# A nanobody interface on an Ada metal-binding domain protein

The surface that the nanobody covers is part helix and part loop. The helices present mostly hydrophobic side chains together with a lysine, while the loops contribute, among others, an isoleucine, an arginine and an aspartate. This surface belongs to an Ada DNA repair metal-binding domain-containing protein from Alphaproteobacteria, and the sequence used may be a single domain of it.

Target sequence: MCDDDTRWRAIETCDVKAAGTFVYGRDADRIYHSPICRTRPERDGVRFFDTPEAARQQGFRPCKDCYPDQAAWLAGASRWM

Starting nanobody, 124 residues: QVQLQESGGGLVQTGGSLRLSCKASGRTSDILIMAWSRQAPGKQREFVASILAEDGETYYSGSVKGRFTVSRDNAKETVYLQMNDLKPEDSAVYYCAALLDEDDDDRPRLPVYWGRGTQVTVSS

The predicted pose of the binder on its target:
Amino acid sequence: MCDDDTRWRAIETCDVKAAGTFVYGRDADRIYHSPICRTRPERDGVRFFDTPEAARQQGFRPCKDCYPDQAAWLAGASRWM
Amino acid sequence: QVQLQESGGGLVQTGGSLRLSCKASGRTSDILIMAWSRQAPGKQREFVASILAEDGETYYSGSVKGRFTVSRDNAKETVYLQMNDLKPEDSAVYYCAALLDEDDDDRPRLPVYWGRGTQVTVSS
Repeated sequence: MCDDDTRWRAIETCDVKAAGTFVYGRDADRIYHSPICRTRPERDGVRFFDTPEAARQQGFRPCKDCYPDQAAWLAGASRWM
Repeated sequence: QVQLQESGGGLVQTGGSLRLSCKASGRTSDILIMAWSRQAPGKQREFVASILAEDGETYYSGSVKGRFTVSRDNAKETVYLQMNDLKPEDSAVYYCAALLDEDDDDRPRLPVYWGRGTQVTVSS
């Protein structure tokens, strides 16, 4: 039920509940973000990752403005640690 | 930015209860999530509970679910942690945290701020 269209909708609406369920990034800069990040990506450029670890394994680095690992942790994704 | 100050820690017997408070001051209208964590000596910091400012939805770690309740008083900008049925393994320094949405024109950010902590000790 957590498909890419559902994840995209969470980004569009800045859904705080999604901060604990996925991260996203763009190959253009290889930075991954919390779904609630203030960046405004285009749908076509976005890759979704189930966890910050999955994004890091693909060479992505965390966004220095939205702190995606901390946001996920506080949003209830504590099991990822 | 916000400042967070925890209070309500202390010494309590196994099976007892304590209520922790965390008062936020500063840019408190920017808070998206308030949370509690804890750290016992020699252990990693552990998530305890959180509450979303938007709708009051709460999340709990498995180790405290059913025993602890997080709540928020928006008028006082205070978050509480009601801890019931306390066990020796709940002994730790408890830290309050807040995730903010700081919409600075130049650099919008989602920082996390931490309090200094309050000690909870549960005796056998």

All structures here are predicted, and all changes in binding are computed from them rather than measured. Numbering runs sequentially along each chain, without an antibody scheme, and residues belong to the binder unless marked as the target's. Each trial modifies the best design so far, called the baseline, and is compared with it.

## CDR3 and the target's loops

Trial 1 combines I33V, Y59F, P108L and L110A. Ile33 in CDR1 rests on target Val16, Leu74 and Ala75, and Tyr59 in CDR2 grazes target Lys17, Ala75 and Gly76. In CDR3, Pro108 lies against target Arg38, while Leu110 contacts target Ile36 and Cys66 and makes a backbone-to-backbone hydrogen bond with target Asp65. With these substitutions, the nanobody is predicted to bind far worse, and it cannot be placed reliably on the target. Shortening Ile33 and Leu110 plausibly removes hydrophobic packing, although no single substitution can be blamed.

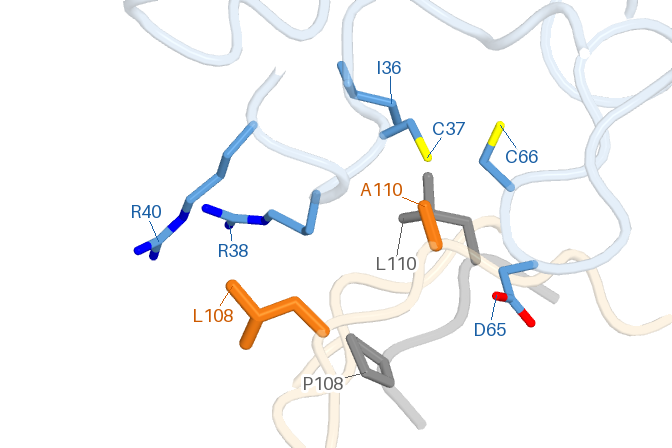
L110A and P108L near target Ile36, Arg38, Asp65 and Cys66, with old side chains in gray, new ones in orange and target residues in blue. These views use one predicted model apiece and draw its polar contacts as dashes; a bond that most other predictions lack is treated as absent in the text.

Trial 2 pairs L32I, at a CDR1 residue that brushes target Val16 and Ile36, with L110P, at the leucine bonded to target Asp65. Predicted binding suffers greatly, and no dependable pose emerges. Proline lacks both leucine's reach and a backbone amide hydrogen, so it could disrupt packing and hydrogen bonding together, though L32I may contribute.

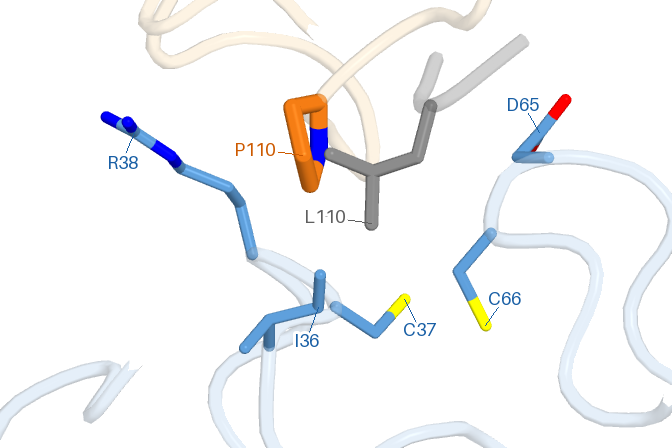
L110P beside target Ile36, Asp65 and Cys66.

Trial 3 introduces R107H and R109H, replacing CDR3 arginines that both lean on target Asp65. Modelled engagement of the target intensifies, and both substitutions enter the baseline. The histidines stay against the aspartate, and His107 adds a hydrogen bond to it. Elsewhere, Leu32 settles onto target Val16 and Tyr59 onto target Ala75, while Asp103 loses its packing and salt bridge with target Arg38. A compact hydrogen-bonding ring may suit this spot better than a long, flexible cation, but the two substitutions are not separated.

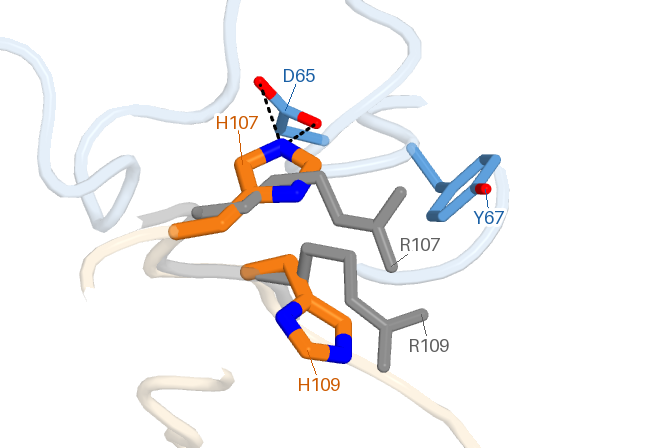
R107H and R109H with target Asp65 and Tyr67.

## The CDRs along the target's helices

Trial 4 makes I33V, E54D, D55P and L99F. Ile33 sits on the hydrophobic patch around target Leu74, Asp55 in CDR2 forms a salt bridge with target Lys17, Leu99 in CDR3 touches target Ala71, and Glu54 has no lasting contact. We would expect binding far weaker than the baseline's. The bound arrangement is uncertain, but a lost charge pair and a reshaped hydrophobic face are both credible causes.

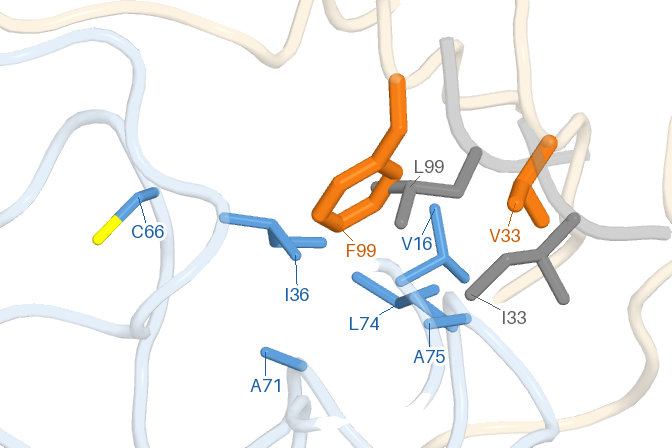
I33V and L99F among target Val16, Ala71, Leu74 and Ala75.

Trial 5 places L32K and I33D in CDR1, where both original residues touch target Val16 and Ile33 also meets target Leu74 and Ala75. In the model, the variant underperforms the baseline by a wide margin and finds no convincing position. The likely reason is the cost of stripping water from charged groups to set them against nonpolar side chains.

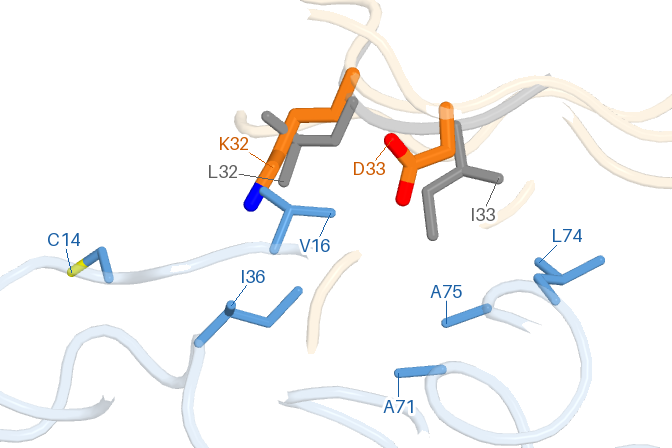
L32K and I33D, laid onto the baseline's pose, near target Val16, Leu74 and Ala75.

Trial 6 tests E57D alone, shortening a CDR2 glutamate that lies along target Lys17. The variant is predicted to bind about as well as the baseline and is not retained. Asp57 makes a salt bridge with the lysine in place of the packing contact, apparently an even exchange.

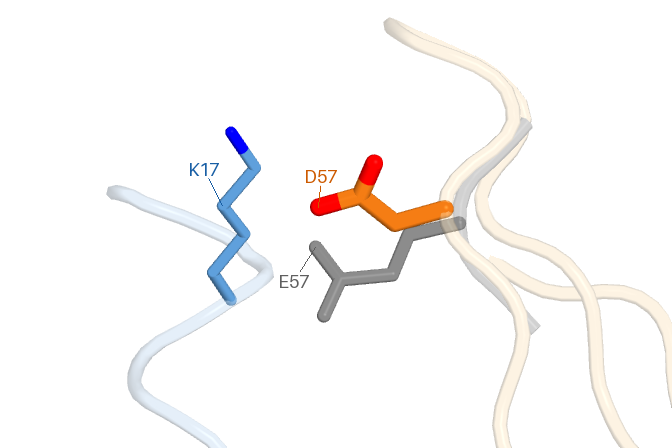
E57D beside target Lys17.

## CDR3 and the CDR2 face

Trial 7 makes P111G, at a CDR3 proline with no persistent target contact. Computed binding improves, and Gly111 joins the baseline. The glycine only skims target Tyr67, but neighbouring Val112 now rests on that tyrosine and leaves target Leu74. Removing the proline ring probably frees the backbone to reposition its neighbour, which shows how a residue can matter with little contact of its own.

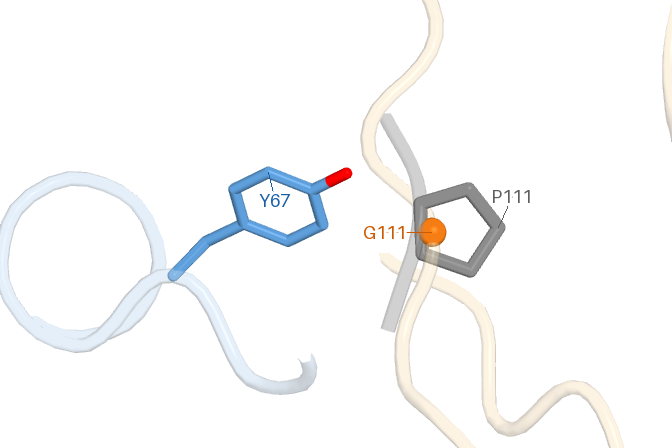
P111G near target Tyr67.

Trial 8 repeats E57D on the new baseline, where Glu57 both lies against target Lys17 and forms a salt bridge with it. Predicted engagement is essentially unchanged, and the glutamate stays. Asp57 keeps only the salt bridge, suggesting that charge matters more here than length.

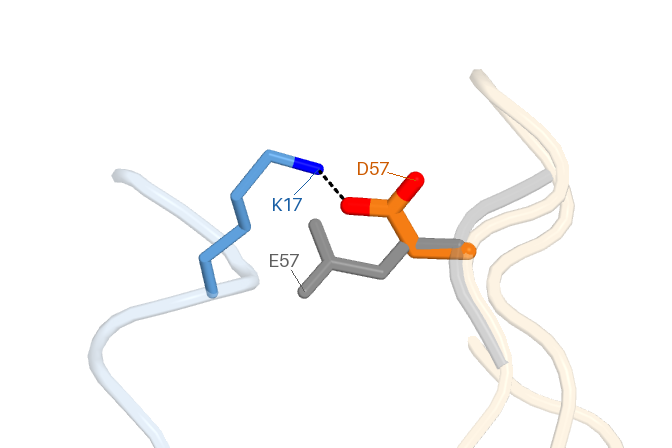
E57D with target Lys17.

Trial 9 isolates P108L, at the proline against target Arg38. We would expect weaker binding than the baseline's. Leu108 still touches the arginine, but Tyr59 loses its contact with target Ala75. Proline may help hold the loop's shape in this background, though the local contacts do not explain the decline.

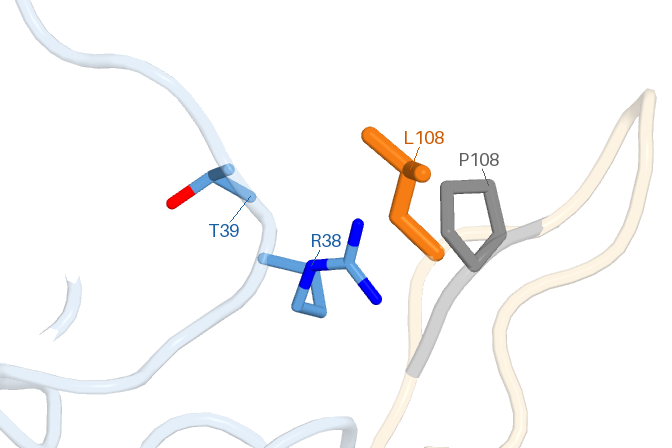
P108L beside target Arg38 and Thr39.

Trial 10 combines L52D and A53V in CDR2 with the reversions H107R and H109R. Leu52 contacts target Val16 and Lys17, Ala53 has no stable partner, and both histidines meet target Asp65. The variant is computed to fall far short of the baseline, with no well-defined pose. Since the starting design accommodates both arginines, suspicion falls mainly on the CDR2 substitutions, particularly the carboxylate introduced beside target Val16.

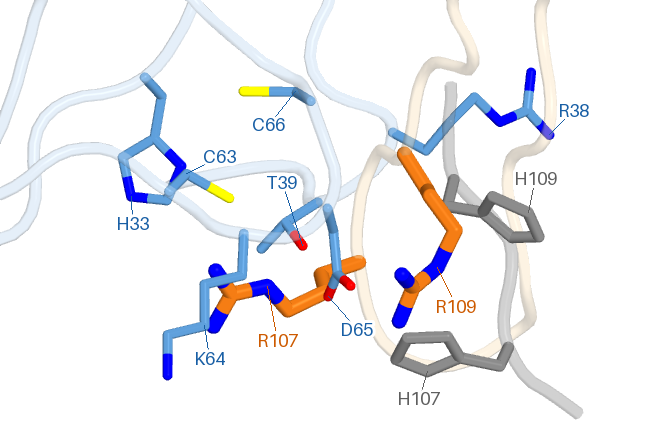
H107R and H109R, laid onto the baseline's pose, near target Arg38, Lys64 and Asp65.

Trial 11 makes H107G and P108M, at the histidine hydrogen-bonded to target Asp65 and the proline on target Arg38. With these in place, the nanobody is predicted to bind worse. Met108 keeps the arginine contact, but Gly107 holds nothing on the target, and Glu57 loses its packing against target Lys17. The missing hydrogen bond and a looser loop could both contribute.

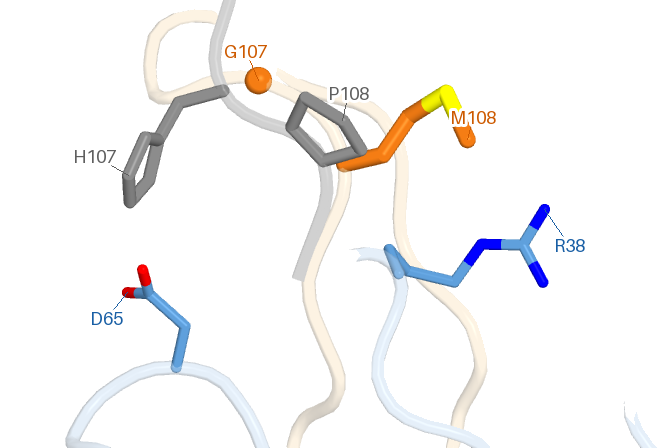
H107G and P108M with target Arg38 and Asp65.

Trial 12 introduces S50A, D55F, E57L and D103P. Ser50 in CDR2 hydrogen-bonds to the backbone of target Leu74, Asp55 and Glu57 pair with target Lys17, and Asp103 lightly touches target Arg38. Modelled binding suffers severely, and the complex is no longer predicted with confidence. The nonpolar replacements can supply neither the serine's hydroxyl nor the charges around the lysine, which probably accounts for much of the loss.

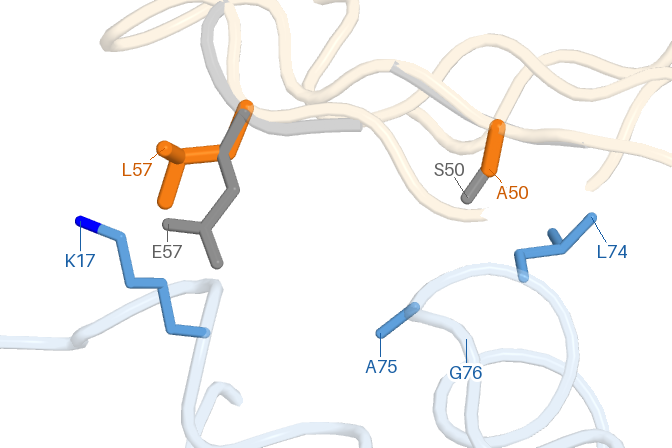
S50A and E57L, laid onto the baseline's pose, near target Lys17 and Leu74.

Trial 13 joins E57D and P108L, at residues contacting target Lys17 and Arg38 respectively. Predicted engagement wanes. Asp57 retains the salt bridge without the packing, and Leu108 remains on the arginine. Given trials 8 and 9, P108L is the likelier source of the decline.

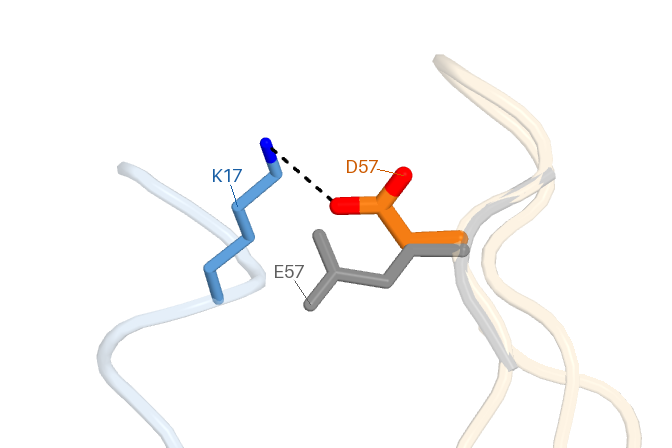
E57D next to target Lys17.

## Around target Val16, Leu74 and Ala75

Trial 14 pairs A35Y with Y59L. Ala35 in CDR1 just reaches target Leu74, and Tyr59 lies across target Ala75 and Gly76. We would expect much weaker binding than the baseline's, and the variant has no trustworthy placement. A tyrosine may be too large for the space at position 35, while leucine may cover less surface than the ring at 59.

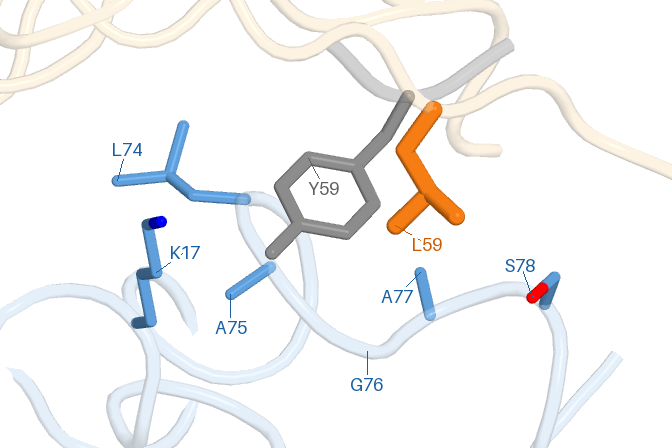
Y59L near target Lys17, Leu74, Ala75 and Gly76.

Trial 15 makes Y59I, H107Y, H109K and G111W, changing the tyrosine over target Ala75 and Gly76, both histidines at target Asp65, and the glycine near target Tyr67. The modelled variant underperforms the baseline. Ile59 reaches only target Ala75 and Lys109 stays on target Asp65, while Tyr107 and Trp111 make no sustained contact. The larger aromatics thus seem to add no useful surface, and the hydrogen bond from position 107 is forfeited.

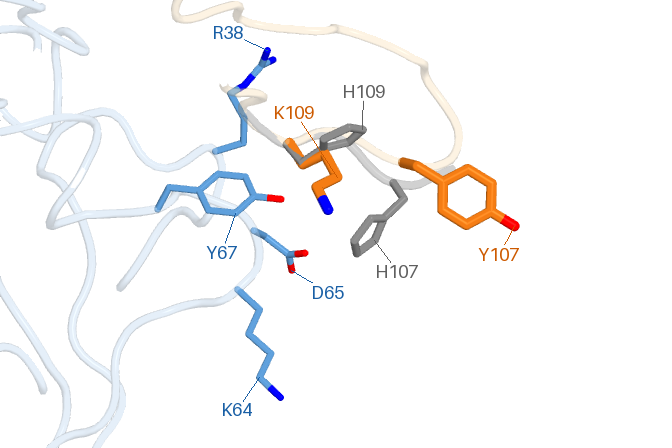
H107Y and H109K with target Arg38, Lys64, Asp65 and Tyr67.

Trial 16 combines L32R, L52Y, L99M and G111A. Leu32 touches target Val16, Leu52 target Val16 and Lys17, and Leu99 target Ala71, while Gly111 lies at the edge of target Tyr67. The nanobody is predicted to bind far worse, and its new contacts cannot be assigned. Added charge and bulk around target Val16 are a plausible cause, although the alanine might also restrict CDR3.

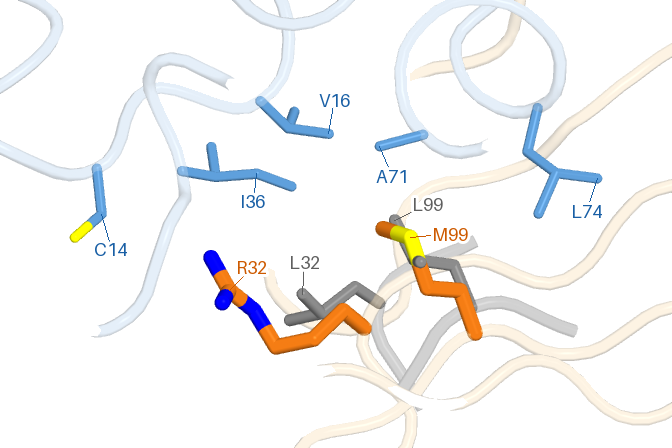
L32R and L99M near target Val16, Ile36, Ala71 and Leu74.

Trial 17 makes L52I, E57D, L100T and P108L. Leu52 spans target Val16 and Lys17, Glu57 pairs with that lysine, Pro108 meets target Arg38, and Leu100 in CDR3 has no regular contact. Computed binding improves, and all four substitutions pass into the baseline. Ile52 touches only target Val16, Asp57 both packs and pairs with target Lys17, Leu108 stays on target Arg38, and Thr100 remains off the target. Tyr59 loses its contact with target Ala75.

Because E57D and P108L together are unfavorable in trial 13, the gain appears to depend on L52I, L100T or both, perhaps in concert with the others. Isoleucine might leave Asp57 a closer approach to the lysine, or threonine might alter the shape of CDR3, but the contacts do not settle the question.

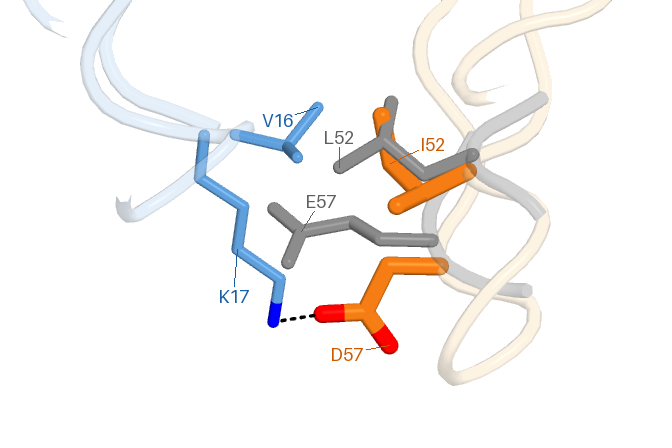
L52I and E57D with target Val16 and Lys17.

## Around target Ile36 and Arg38

Trial 18 pairs S50G with L110Y. Ser50 bonds to the backbone of target Leu74, and Leu110 rests on target Ile36 and Cys66 while its backbone bonds to that of target Asp65. Modelled engagement wanes sharply. Gly50 loses hold of the target. Tyr110 touches target Ile36 and hydrogen-bonds to its backbone, but gives up target Asp65 and Cys66. Tyr59 gains a hydrogen bond to the backbone of target Leu74 and contact with target Ala75, whereas Asp101 in CDR3 loses its packing against target Arg38. The new hydrogen bonds apparently do not compensate for the interactions lost.

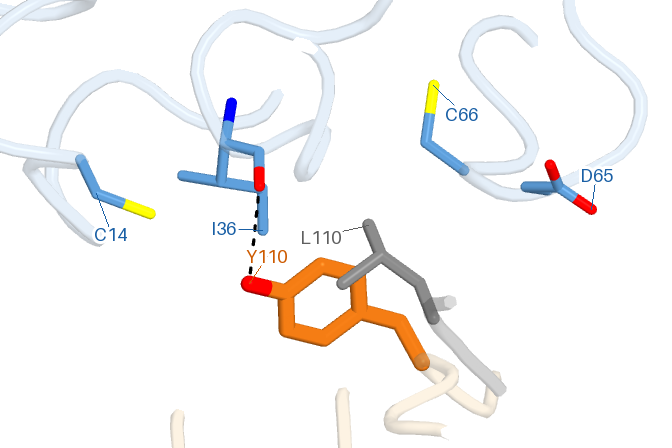
L110Y among target Cys14, Ile36, Asp65 and Cys66.

Trial 19 tests E102Y, at a CDR3 glutamate in marginal contact with target Arg38. The variant is predicted to underperform the baseline, and Tyr102 finds no consistent partner. The contacts explain little, although removing a negative charge near the arginine could weaken longer-range attraction.

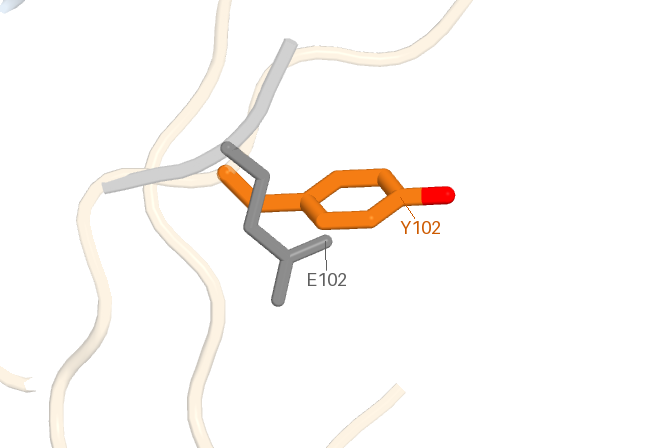
E102Y, with no target residue close enough to be drawn.

## The interface as a whole

The best design overall is that of trial 17, which is predicted to bind far better than the starting nanobody and has a confidently modelled interface. It carries L52I, E57D, L100T, R107H, P108L, R109H and P111G.

Final sequence: QVQLQESGGGLVQTGGSLRLSCKASGRTSDILIMAWSRQAPGKQREFVASIIAEDGDTYYSGSVKGRFTVSRDNAKETVYLQMNDLKPEDSAVYYCAALTDEDDDDHLHLGVYWGRGTQVTVSS

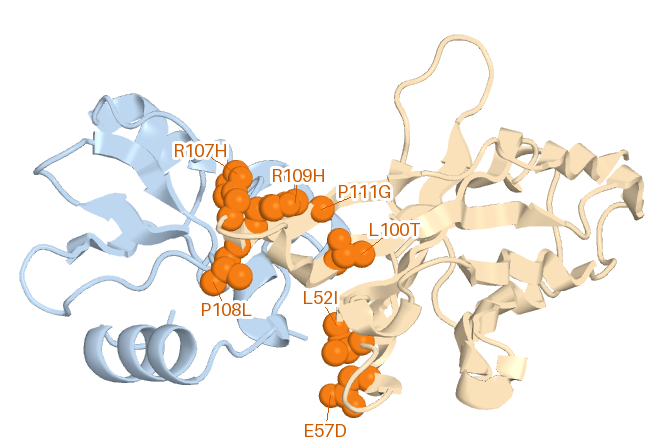
The whole final complex, with the target in pale blue, the binder in pale orange and side chains that differ from the start as orange spheres.

The predictions favor aliphatic side chains over the target's helices: Leu32, Ile33 and Ile52 around target Val16, Ile33 also on target Leu74 and Ala75, and Leu99 on target Ala71. Framework residues Ser37, Phe47 and Trp114 surround target Trp73, although no trial varies them. Beside this packing, the favored polar groups are the Ser50 hydroxyl for the backbone of target Leu74 and acids at 55 and 57 for target Lys17, with either aspartate or glutamate serving at 57.

Over the target's loops, the predictions favor Asp101 paired with target Arg38, a glutamate nearby at 102, and histidines at 107 and 109 against target Asp65. Position 110 is best left as leucine, which combines packing on target Ile36 and Cys66 with a backbone hydrogen bond, and glycine at 111 appears to let Val112 reach target Tyr67. Leucine at 108 is part of an improvement only alongside the other substitutions of trial 17.

The changes to avoid, on these predictions, are introducing charges around target Val16, removing the acids facing target Lys17, and replacing Ile33, Ser50 or Leu110. These warnings come from variants with several substitutions, so they apply more firmly to each region's chemistry than to any single residue.